Side-chain choices in a minibinder for a peptidyl-prolyl isomerase

The target is a peptidyl-prolyl cis-trans isomerase from Bacteroidales.

Target sequence: MSKKTEYLQKNADFLAALRKEEDIKELPCGVFYRIVAEGKGVSRQPNIRSVVSVHYTGTLINGRIFDDTRRIKCPAAFRLKDVITGWQIALPRMHVGDRWIIYIPSEAGYGKRAIGQIPGNSTLIFDVELLSIA

Starting binder sequence: MEEEARALFRRVQRALREDDIEEFRRAVRGLKRLYRRYGSEFLRDVLGHVDNVVEGPYPEMARRAYGE

Predicted starting complex, target first:
Amino acid sequence: MSKKTEYLQKNADFLAALRKEEDIKELPCGVFYRIVAEGKGVSRQPNIRSVVSVHYTGTLINGRIFDDTRRIKCPAAFRLKDVITGWQIALPRMHVGDRWIIYIPSEAGYGKRAIGQIPGNSTLIFDVELLSIA
Amino acid sequence: MEEEARALFRRVQRALREDDIEEFRRAVRGLKRLYRRYGSEFLRDVLGHVDNVVEGPYPEMARRAYGE
Repeated sequence: MSKKTEYLQKNADFLAALRKEEDIKELPCGVFYRIVAEGKGVSRQPNIRSVVSVHYTGTLINGRIFDDTRRIKCPAAFRLKDVITGWQIALPRMHVGDRWIIYIPSEAGYGKRAIGQIPGNSTLIFDVELLSIA
Repeated sequence: MEEEARALFRRVQRALREDDIEEFRRAVRGLKRLYRRYGSEFLRDVLGHVDNVVEGPYPEMARRAYGE
């Protein structure tokens, strides 16, 4: 088995195991999430046209951090229509103040393309806190 | 130095959202100048984060700014 095929299998195995956990919720396109914290009261939800401000930490299945707004103490701001499919699916279901761990299969992330520190075919794990909707 | 880097990072993000390649280039040059001057791990992390933000969600901007 090639190293590329082994990595594909490791990522698939991770998601298969994740599906069995009780606090994991499933979304379309193979995206999963776990709630870490909920915002207070009834808060706004973004839509695909929203600009959101988030703190996030992104990791690979081996624990390697590839991106971390919390380390630089500066939130990122994105238009949801411009981000990866996994975020487009998950974030409109979050309310301002929510913090989720979102698990994104490579098909809803960057696919086969390597991006910086992220190998192709990577499951992306984002600890996302939705701070505000612009 | 860190506050200046954060301001430049916010400029990068705005430039990406507005498809403003010249402002993007200016803000990235500002970050690179800071890195050359201070050489900190913080600045290296900020520049790495810029690369992730650009190459992932804004591939057309990446091609124009880095590859063309």

All structures and binding outcomes here are computed predictions, and none has been checked by experiment.

The first trial takes the starting binder as the template, the best design so far. It tests Phe42Glu, in the binder's third helix, and predicted binding worsens. An aromatic ring gives way to a negative charge, which may cost hydrophobic packing. Neither version can be placed reliably on the target, however, so no particular contact can be blamed. Phe42 stays.

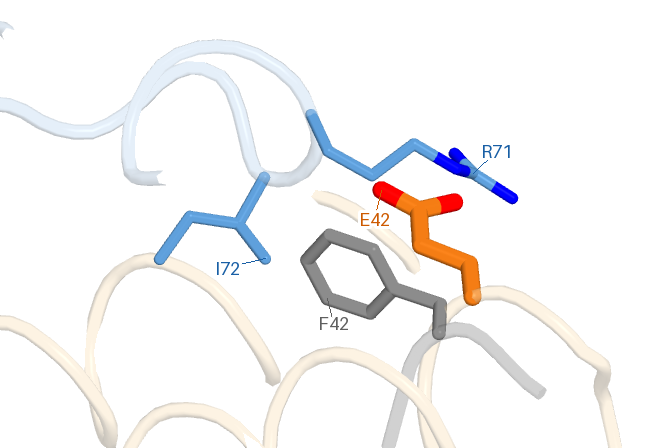
Phe42Glu is shown with the old side chain in gray, the new one in orange, and target residues Arg71 and Ile72 in blue. Here and below, any dashes link polar atoms that lie close in one sampled model; a bond that most other predictions lack is treated as absent in the text.

In the second trial, the effect of Val46Arg on predicted binding is negative. The mutation puts a long, charged side chain in place of a compact nonpolar one, a turn further along the third helix. The binder's position is uncertain before and after, so contacts cannot explain the loss. The template keeps valine.

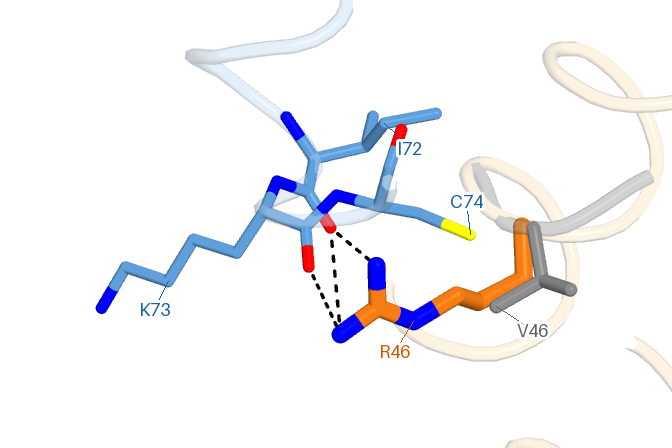
Val46Arg with target Ile72, Lys73 and Cys74, the old binder superimposed on the new pose.

Computed affinity following Leu34Arg, in the second helix, turns out lower. Leucine often helps hold a helical bundle together, and a charge here might disturb the binder's own fold. That remains conjecture, since neither design has a dependable docking geometry. The mutation is dropped.

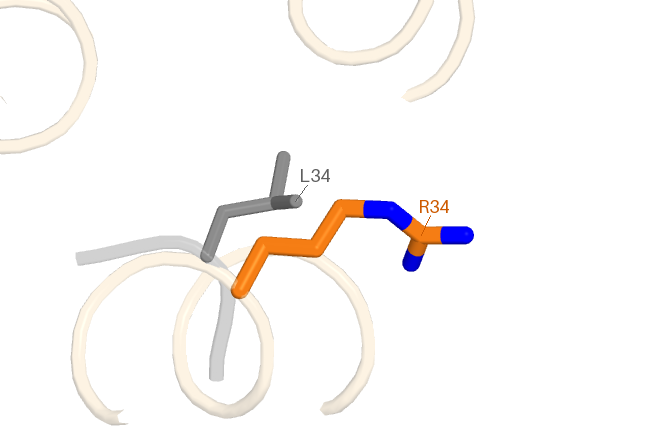
Leu34Arg, with no target residue near enough to be drawn.

With Val46Leu introduced, the modelled affinity of the binder for the target holds steady. The complex is still too uncertain to assign contacts, but comparison with arginine suggests that this third-helix position accepts extra nonpolar bulk more readily than a long, charged chain. A tie leaves the template as it is.

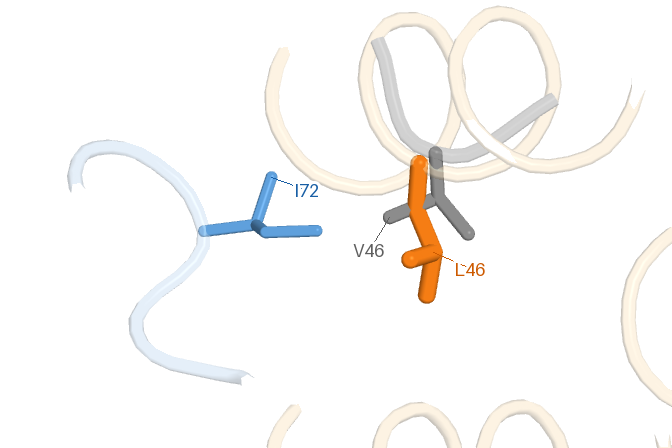
Val46Leu beside target Ile72.

The fifth trial concerns His49Phe, also in the third helix, and predicted binding worsens. Phenylalanine preserves a flat ring but lacks the nitrogens with which histidine forms hydrogen bonds. That polarity may matter, although without a settled binding mode no partner can be named. His49 is retained.

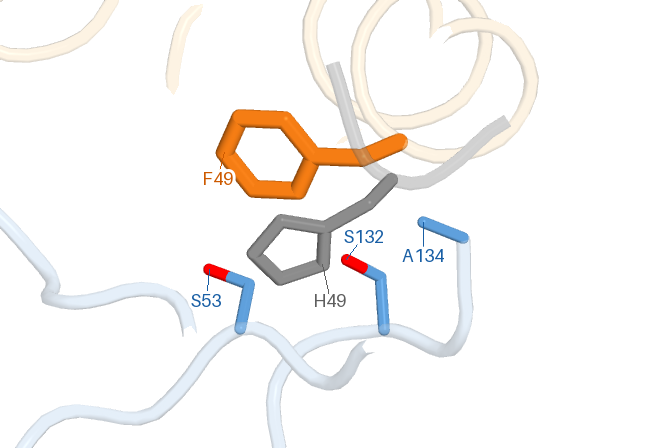
His49Phe with target Ser53, Ser132 and Ala134, the old binder overlaid on the new pose.

The effect of Phe42Lys on computed binding is negative, and again there are no trustworthy contacts to compare. Both a positive and a negative side chain have now fared worse than phenylalanine at binder position 42. The common factor is probably loss of the hydrophobic ring, whichever charge replaces it. The template is unchanged.

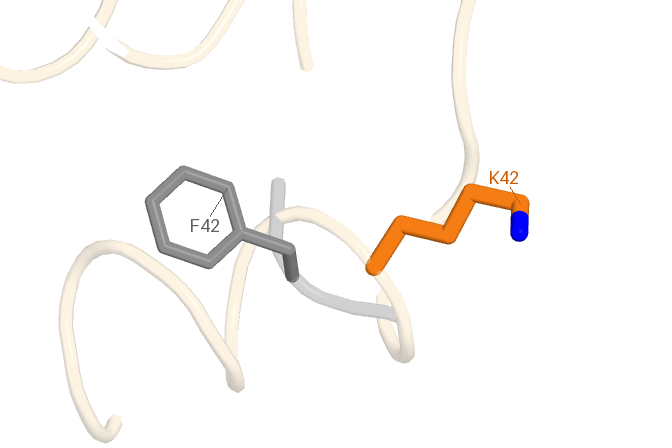
Phe42Lys, with the old binder superimposed on the new pose and no target residue within drawing range.

Predicted affinity following Arg17Ile, in the first helix, turns out higher. The binder, which had no well-defined placement with arginine, now takes up a definite one, with Ile17 resting against target Val51, Ala77 and Arg79. These strand residues offer two small nonpolar side chains and the hydrocarbon stem of an arginine. Isoleucine plausibly suits that surface, whereas the binder's arginine may have been repelled by the charge on target Arg79. The Arg17Ile variant becomes the template.

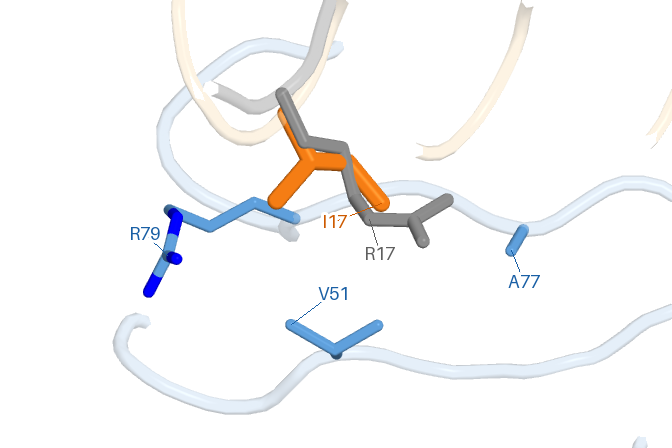
Arg17Ile among target Val51, Ala77 and Arg79.

With Glu41Pro introduced into the new template, modelled affinity holds steady. The binder's glutamate only grazes target Arg71, and proline makes no consistent contact with the target, so little is given up. Proline usually disrupts a helix, but this position lies near the start of the third helix, where its missing backbone NH is probably easier to accommodate. The mutation is not carried forward.

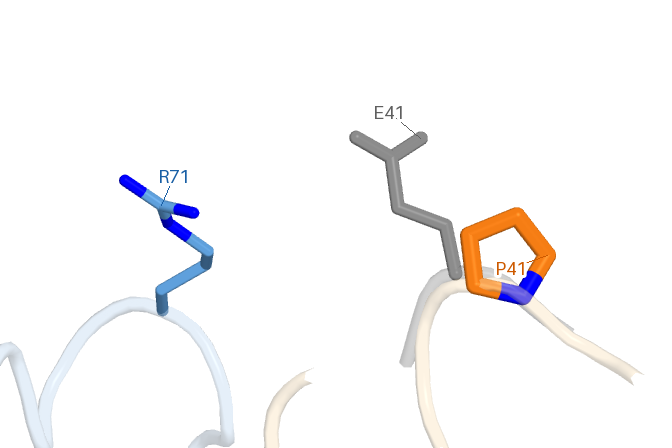
Glu41Pro near target Arg71.

The ninth trial returns to His49Phe, now in the presence of Ile17, and predicted binding worsens sharply. In this template, binder His49 lies against target Tyr56 and Asp67 and forms a hydrogen bond to Asp67. With phenylalanine, the binder no longer docks in a reliable way. A ring alone is evidently insufficient, most likely because the target's carboxylate needs a hydrogen-bond donor beside it. Histidine stays.

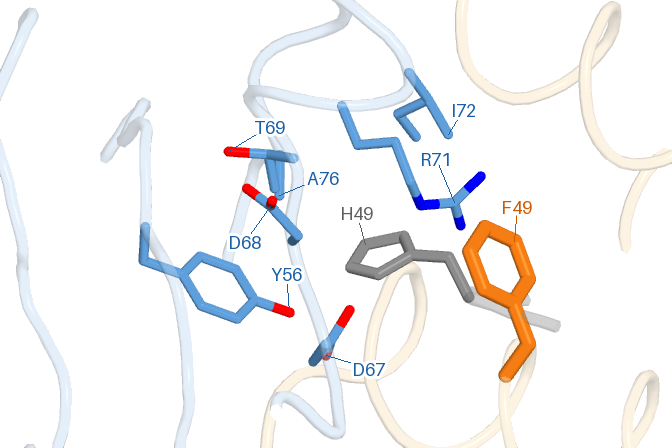
His49Phe with surrounding target residues, including Tyr56, Asp67 and Ile72.

The effect of Arg6Trp, in the first helix, on computed binding is strongly negative. Binder Arg6 forms hydrogen bonds to the backbone of target Ile72 and Lys73 and lies along Lys73 and Cys74, whereas the tryptophan variant has no dependable placement. Arginine carries several donors at the end of a flexible chain, which suits exposed backbone carbonyls. A rigid indole with one donor probably cannot reproduce that arrangement, and the template keeps Arg6.

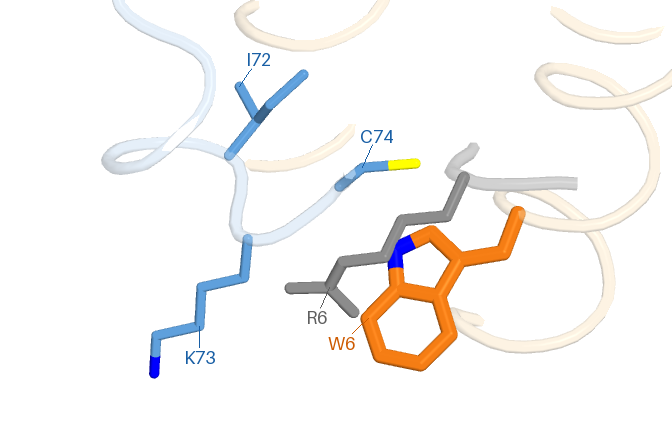
Arg6Trp alongside target Ile72, Lys73 and Cys74.

Predicted affinity following Ile17Gly turns out lower. The mutation removes the side chain that meets target Val51, Ala77 and Arg79, and the binder's position becomes uncertain again. Glycine also tends to destabilize helices. Since both arginine and glycine fall short here, the benefit of isoleucine seems to involve its nonpolar bulk as well as any relief from charge. Ile17 remains.

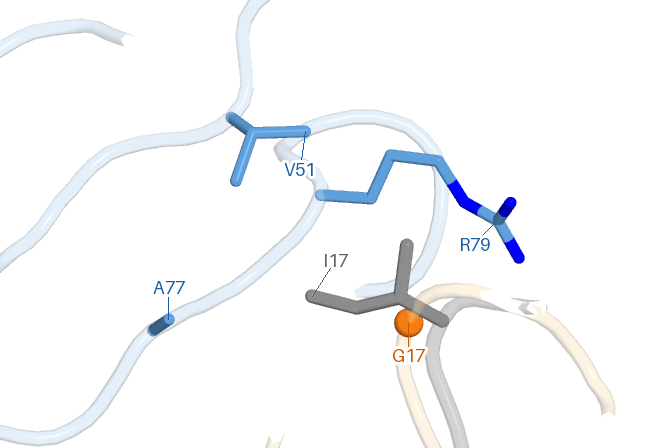
Ile17Gly facing target Val51, Ala77 and Arg79.

With Asp45Glu introduced in the third helix, modelled affinity stays about level. Either acid forms a salt bridge with target Arg71, which suggests that the flexible arginine can adjust to one extra methylene group. Elsewhere, binder Arg6 loses its hydrogen bond to the backbone of target Lys73, without an evident net cost. The template retains aspartate.

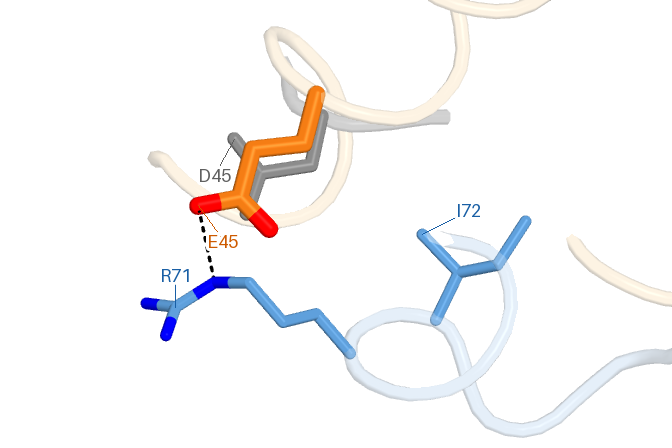
Asp45Glu next to target Arg71 and Ile72.

The thirteenth trial examines Phe9Leu, in the first helix, and predicted binding improves greatly. Phenylalanine contacts target Ile72 and Cys74, while the smaller leucine contacts only Cys74. At the same time, binder His49 gains packing against target Ile72, and binder Asn52 loses a hydrogen bond to target Asp67. These exchanges do not by themselves explain so large a gain. One possibility is that the bulky ring crowds this part of the target, and leucine lets the neighboring helix settle more comfortably. The template now carries Phe9Leu+Arg17Ile.

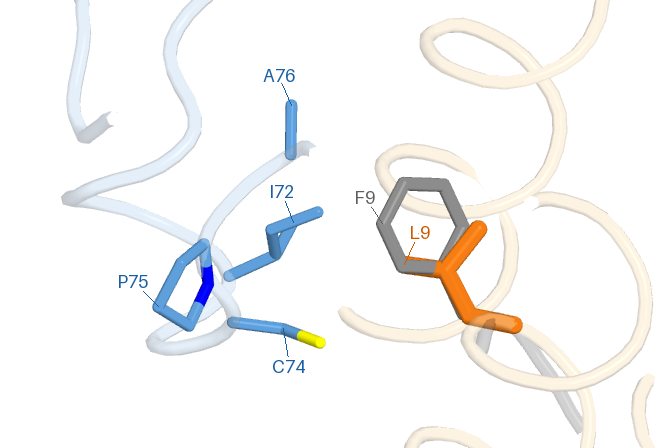
Phe9Leu with target Ile72, Cys74, Pro75 and Ala76.

The effect of Gln13His, one turn along the first helix, on computed binding is neutral. Glutamine packs against target Ala76 and forms a hydrogen bond to the backbone of target Pro75. Histidine preserves the packing and bonds to the backbone of target Ala77 instead. Target Arg79 also gains packing and a backbone hydrogen bond from binder Ile17, and a salt bridge from binder Asp19. Additional contacts thus need not mean a better prediction, and the mutation is set aside.

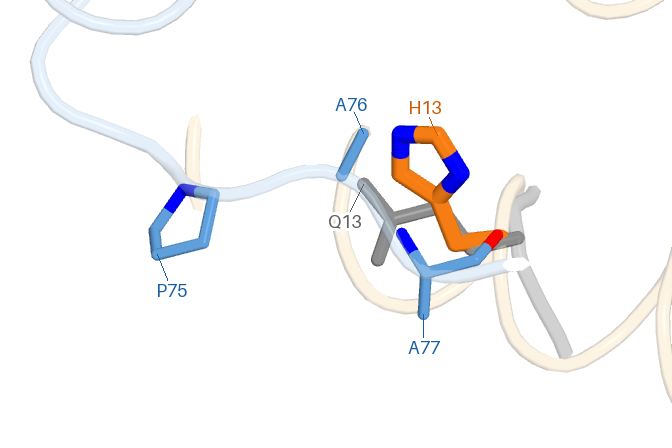
Gln13His beside target Pro75, Ala76 and Ala77.

Predicted affinity following Gln13Met turns out essentially unchanged. Methionine cannot make glutamine's hydrogen bond to target Pro75 and only brushes target Ala76 and Ala77. A salt bridge that binder Glu41 makes with target Arg71 in this template also disappears. Neither polar interaction appears decisive, perhaps because water can satisfy the same groups about as well. Gln13 stays.

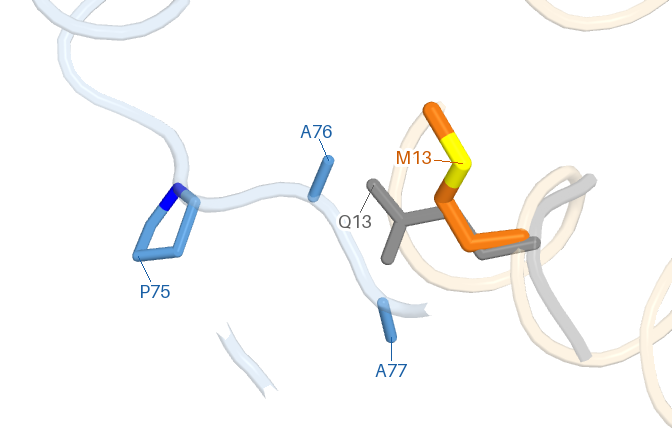
Gln13Met with target Pro75, Ala76 and Ala77.

With Pro57Thr introduced at the end of the third helix, modelled affinity rises substantially. Proline makes only glancing contact with target Phe78, Asp82, Val83 and Tyr110, whereas threonine sits against Phe78, Asp82 and Val83. Its small, branched, partly polar side chain may suit a patch that mixes hydrophobic residues with an acid, although no hydrogen bond from it is seen. Release of proline's constraint on the backbone could also contribute, and this trial cannot separate the two effects. The template becomes Phe9Leu+Arg17Ile+Pro57Thr.

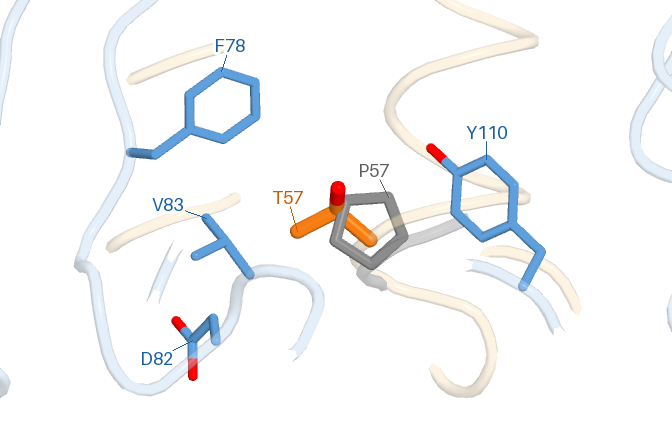
Pro57Thr among target Phe78, Asp82, Val83 and Tyr110.

The seventeenth trial concerns Gln13Leu, and predicted binding holds. Leucine maintains the contact with target Ala76 but gives up the hydrogen bond to the backbone of target Pro75, while binder Asn52 gains packing against target Asp67. Histidine, methionine and leucine have each roughly matched glutamine, so binder position 13 seems tolerant of both polar and nonpolar side chains of this general size. The template keeps glutamine.

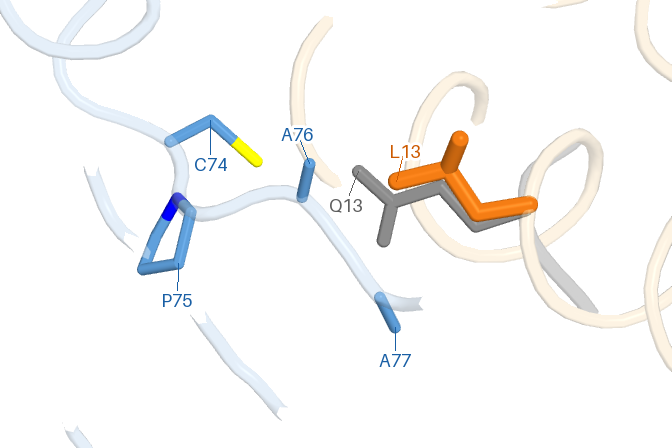
Gln13Leu alongside target Cys74, Pro75, Ala76 and Ala77.

The effect of Glu55Asn, in the third helix, on computed binding is neutral. Glutamate makes a backbone hydrogen bond to target Arg113 and leans against Ile115 in the same target loop. The shorter asparagine loses the packing but preserves the bond. The interaction here probably depends more on the binder's main chain than on side-chain length or charge. Glu55 is retained.

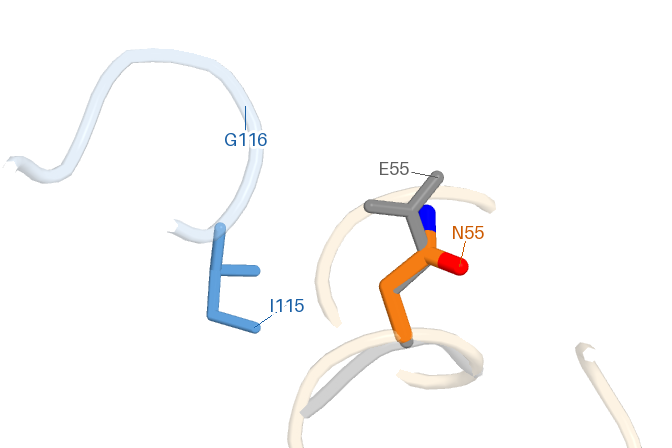
Glu55Asn near target Ile115 and Gly116.

Predicted affinity following Ile17Leu turns out about the same. In the current template, Ile17 rests on target Ala77 and Phe78. Leucine contacts target Val51, Phe78 and Arg79 and adds a backbone hydrogen bond to Arg79, while binder Gln13 loses its packing against target Ala76. Together with the arginine and glycine results, this suggests that the site favors a medium-sized hydrophobic side chain and is indifferent to where it branches. Isoleucine stays.

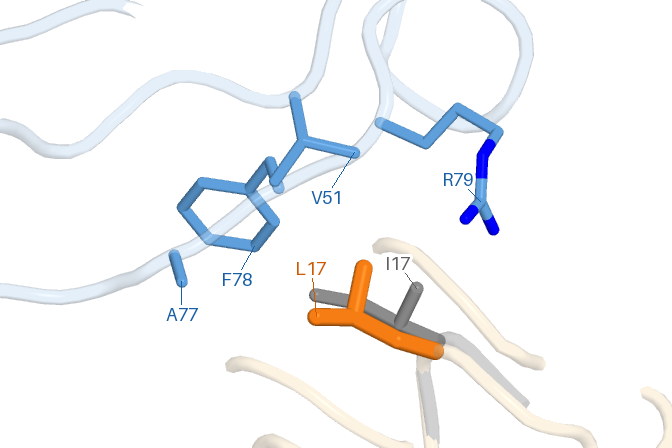
Ile17Leu facing target Val51, Ala77, Phe78 and Arg79.

The best design of the series carries Phe9Leu+Arg17Ile+Pro57Thr. It ranks far above the starting binder in predicted binding, and its interface is modelled with confidence.

Final binder sequence: MEEEARALLRRVQRALIEDDIEEFRRAVRGLKRLYRRYGSEFLRDVLGHVDNVVEGTYPEMARRAYGE

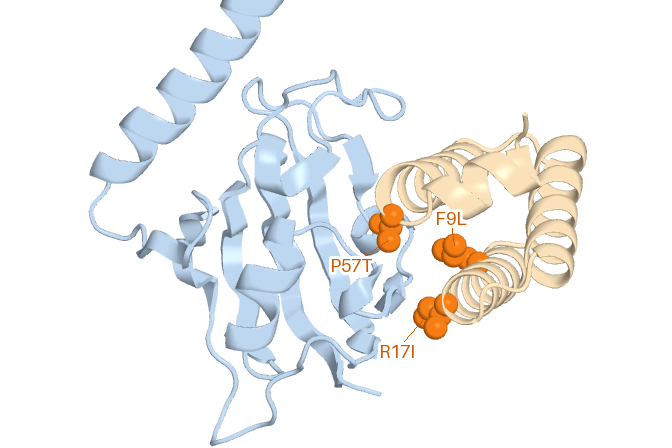
The whole final complex, with the target in pale blue, the binder in pale orange, and the side chains changed by Phe9Leu+Arg17Ile+Pro57Thr as orange spheres.

The predictions favor a binder that meets this target with its first and third helices. On the first helix, they favor arginine at position 6, donating hydrogen bonds to the backbone of target Ile72 and Lys73, and leucine over the bulkier phenylalanine at position 9, against target Cys74. Position 17 calls for an aliphatic side chain, isoleucine or leucine, on the target strand around Phe78. Position 13 touches the target but accepts every substitution tried.

On the third helix, the predictions favor histidine at position 49, where it combines a hydrogen bond to target Asp67 with packing against target Tyr56 and Ile72. They prefer threonine to proline at position 57, against target Phe78, Asp82 and Val83. Binder Phe42 and Val46 both contact target Ile72 in the final model, which fits the preference for nonpolar residues there, although those positions were varied only while the docking was uncertain. Either acid at position 45 pairs with target Arg71, and positions 41 and 55 allow some latitude. Binder Asn52, Val53, Gly56 and Tyr58 also contact the target, but their preferences are untested.

The changes to avoid, according to these predictions, are charged residues at binder position 42, arginine at 17, 34 or 46, glycine at 17, and above all tryptophan at 6 or phenylalanine at 49, where a hydrophobic ring displaces a side chain that forms hydrogen bonds with the target.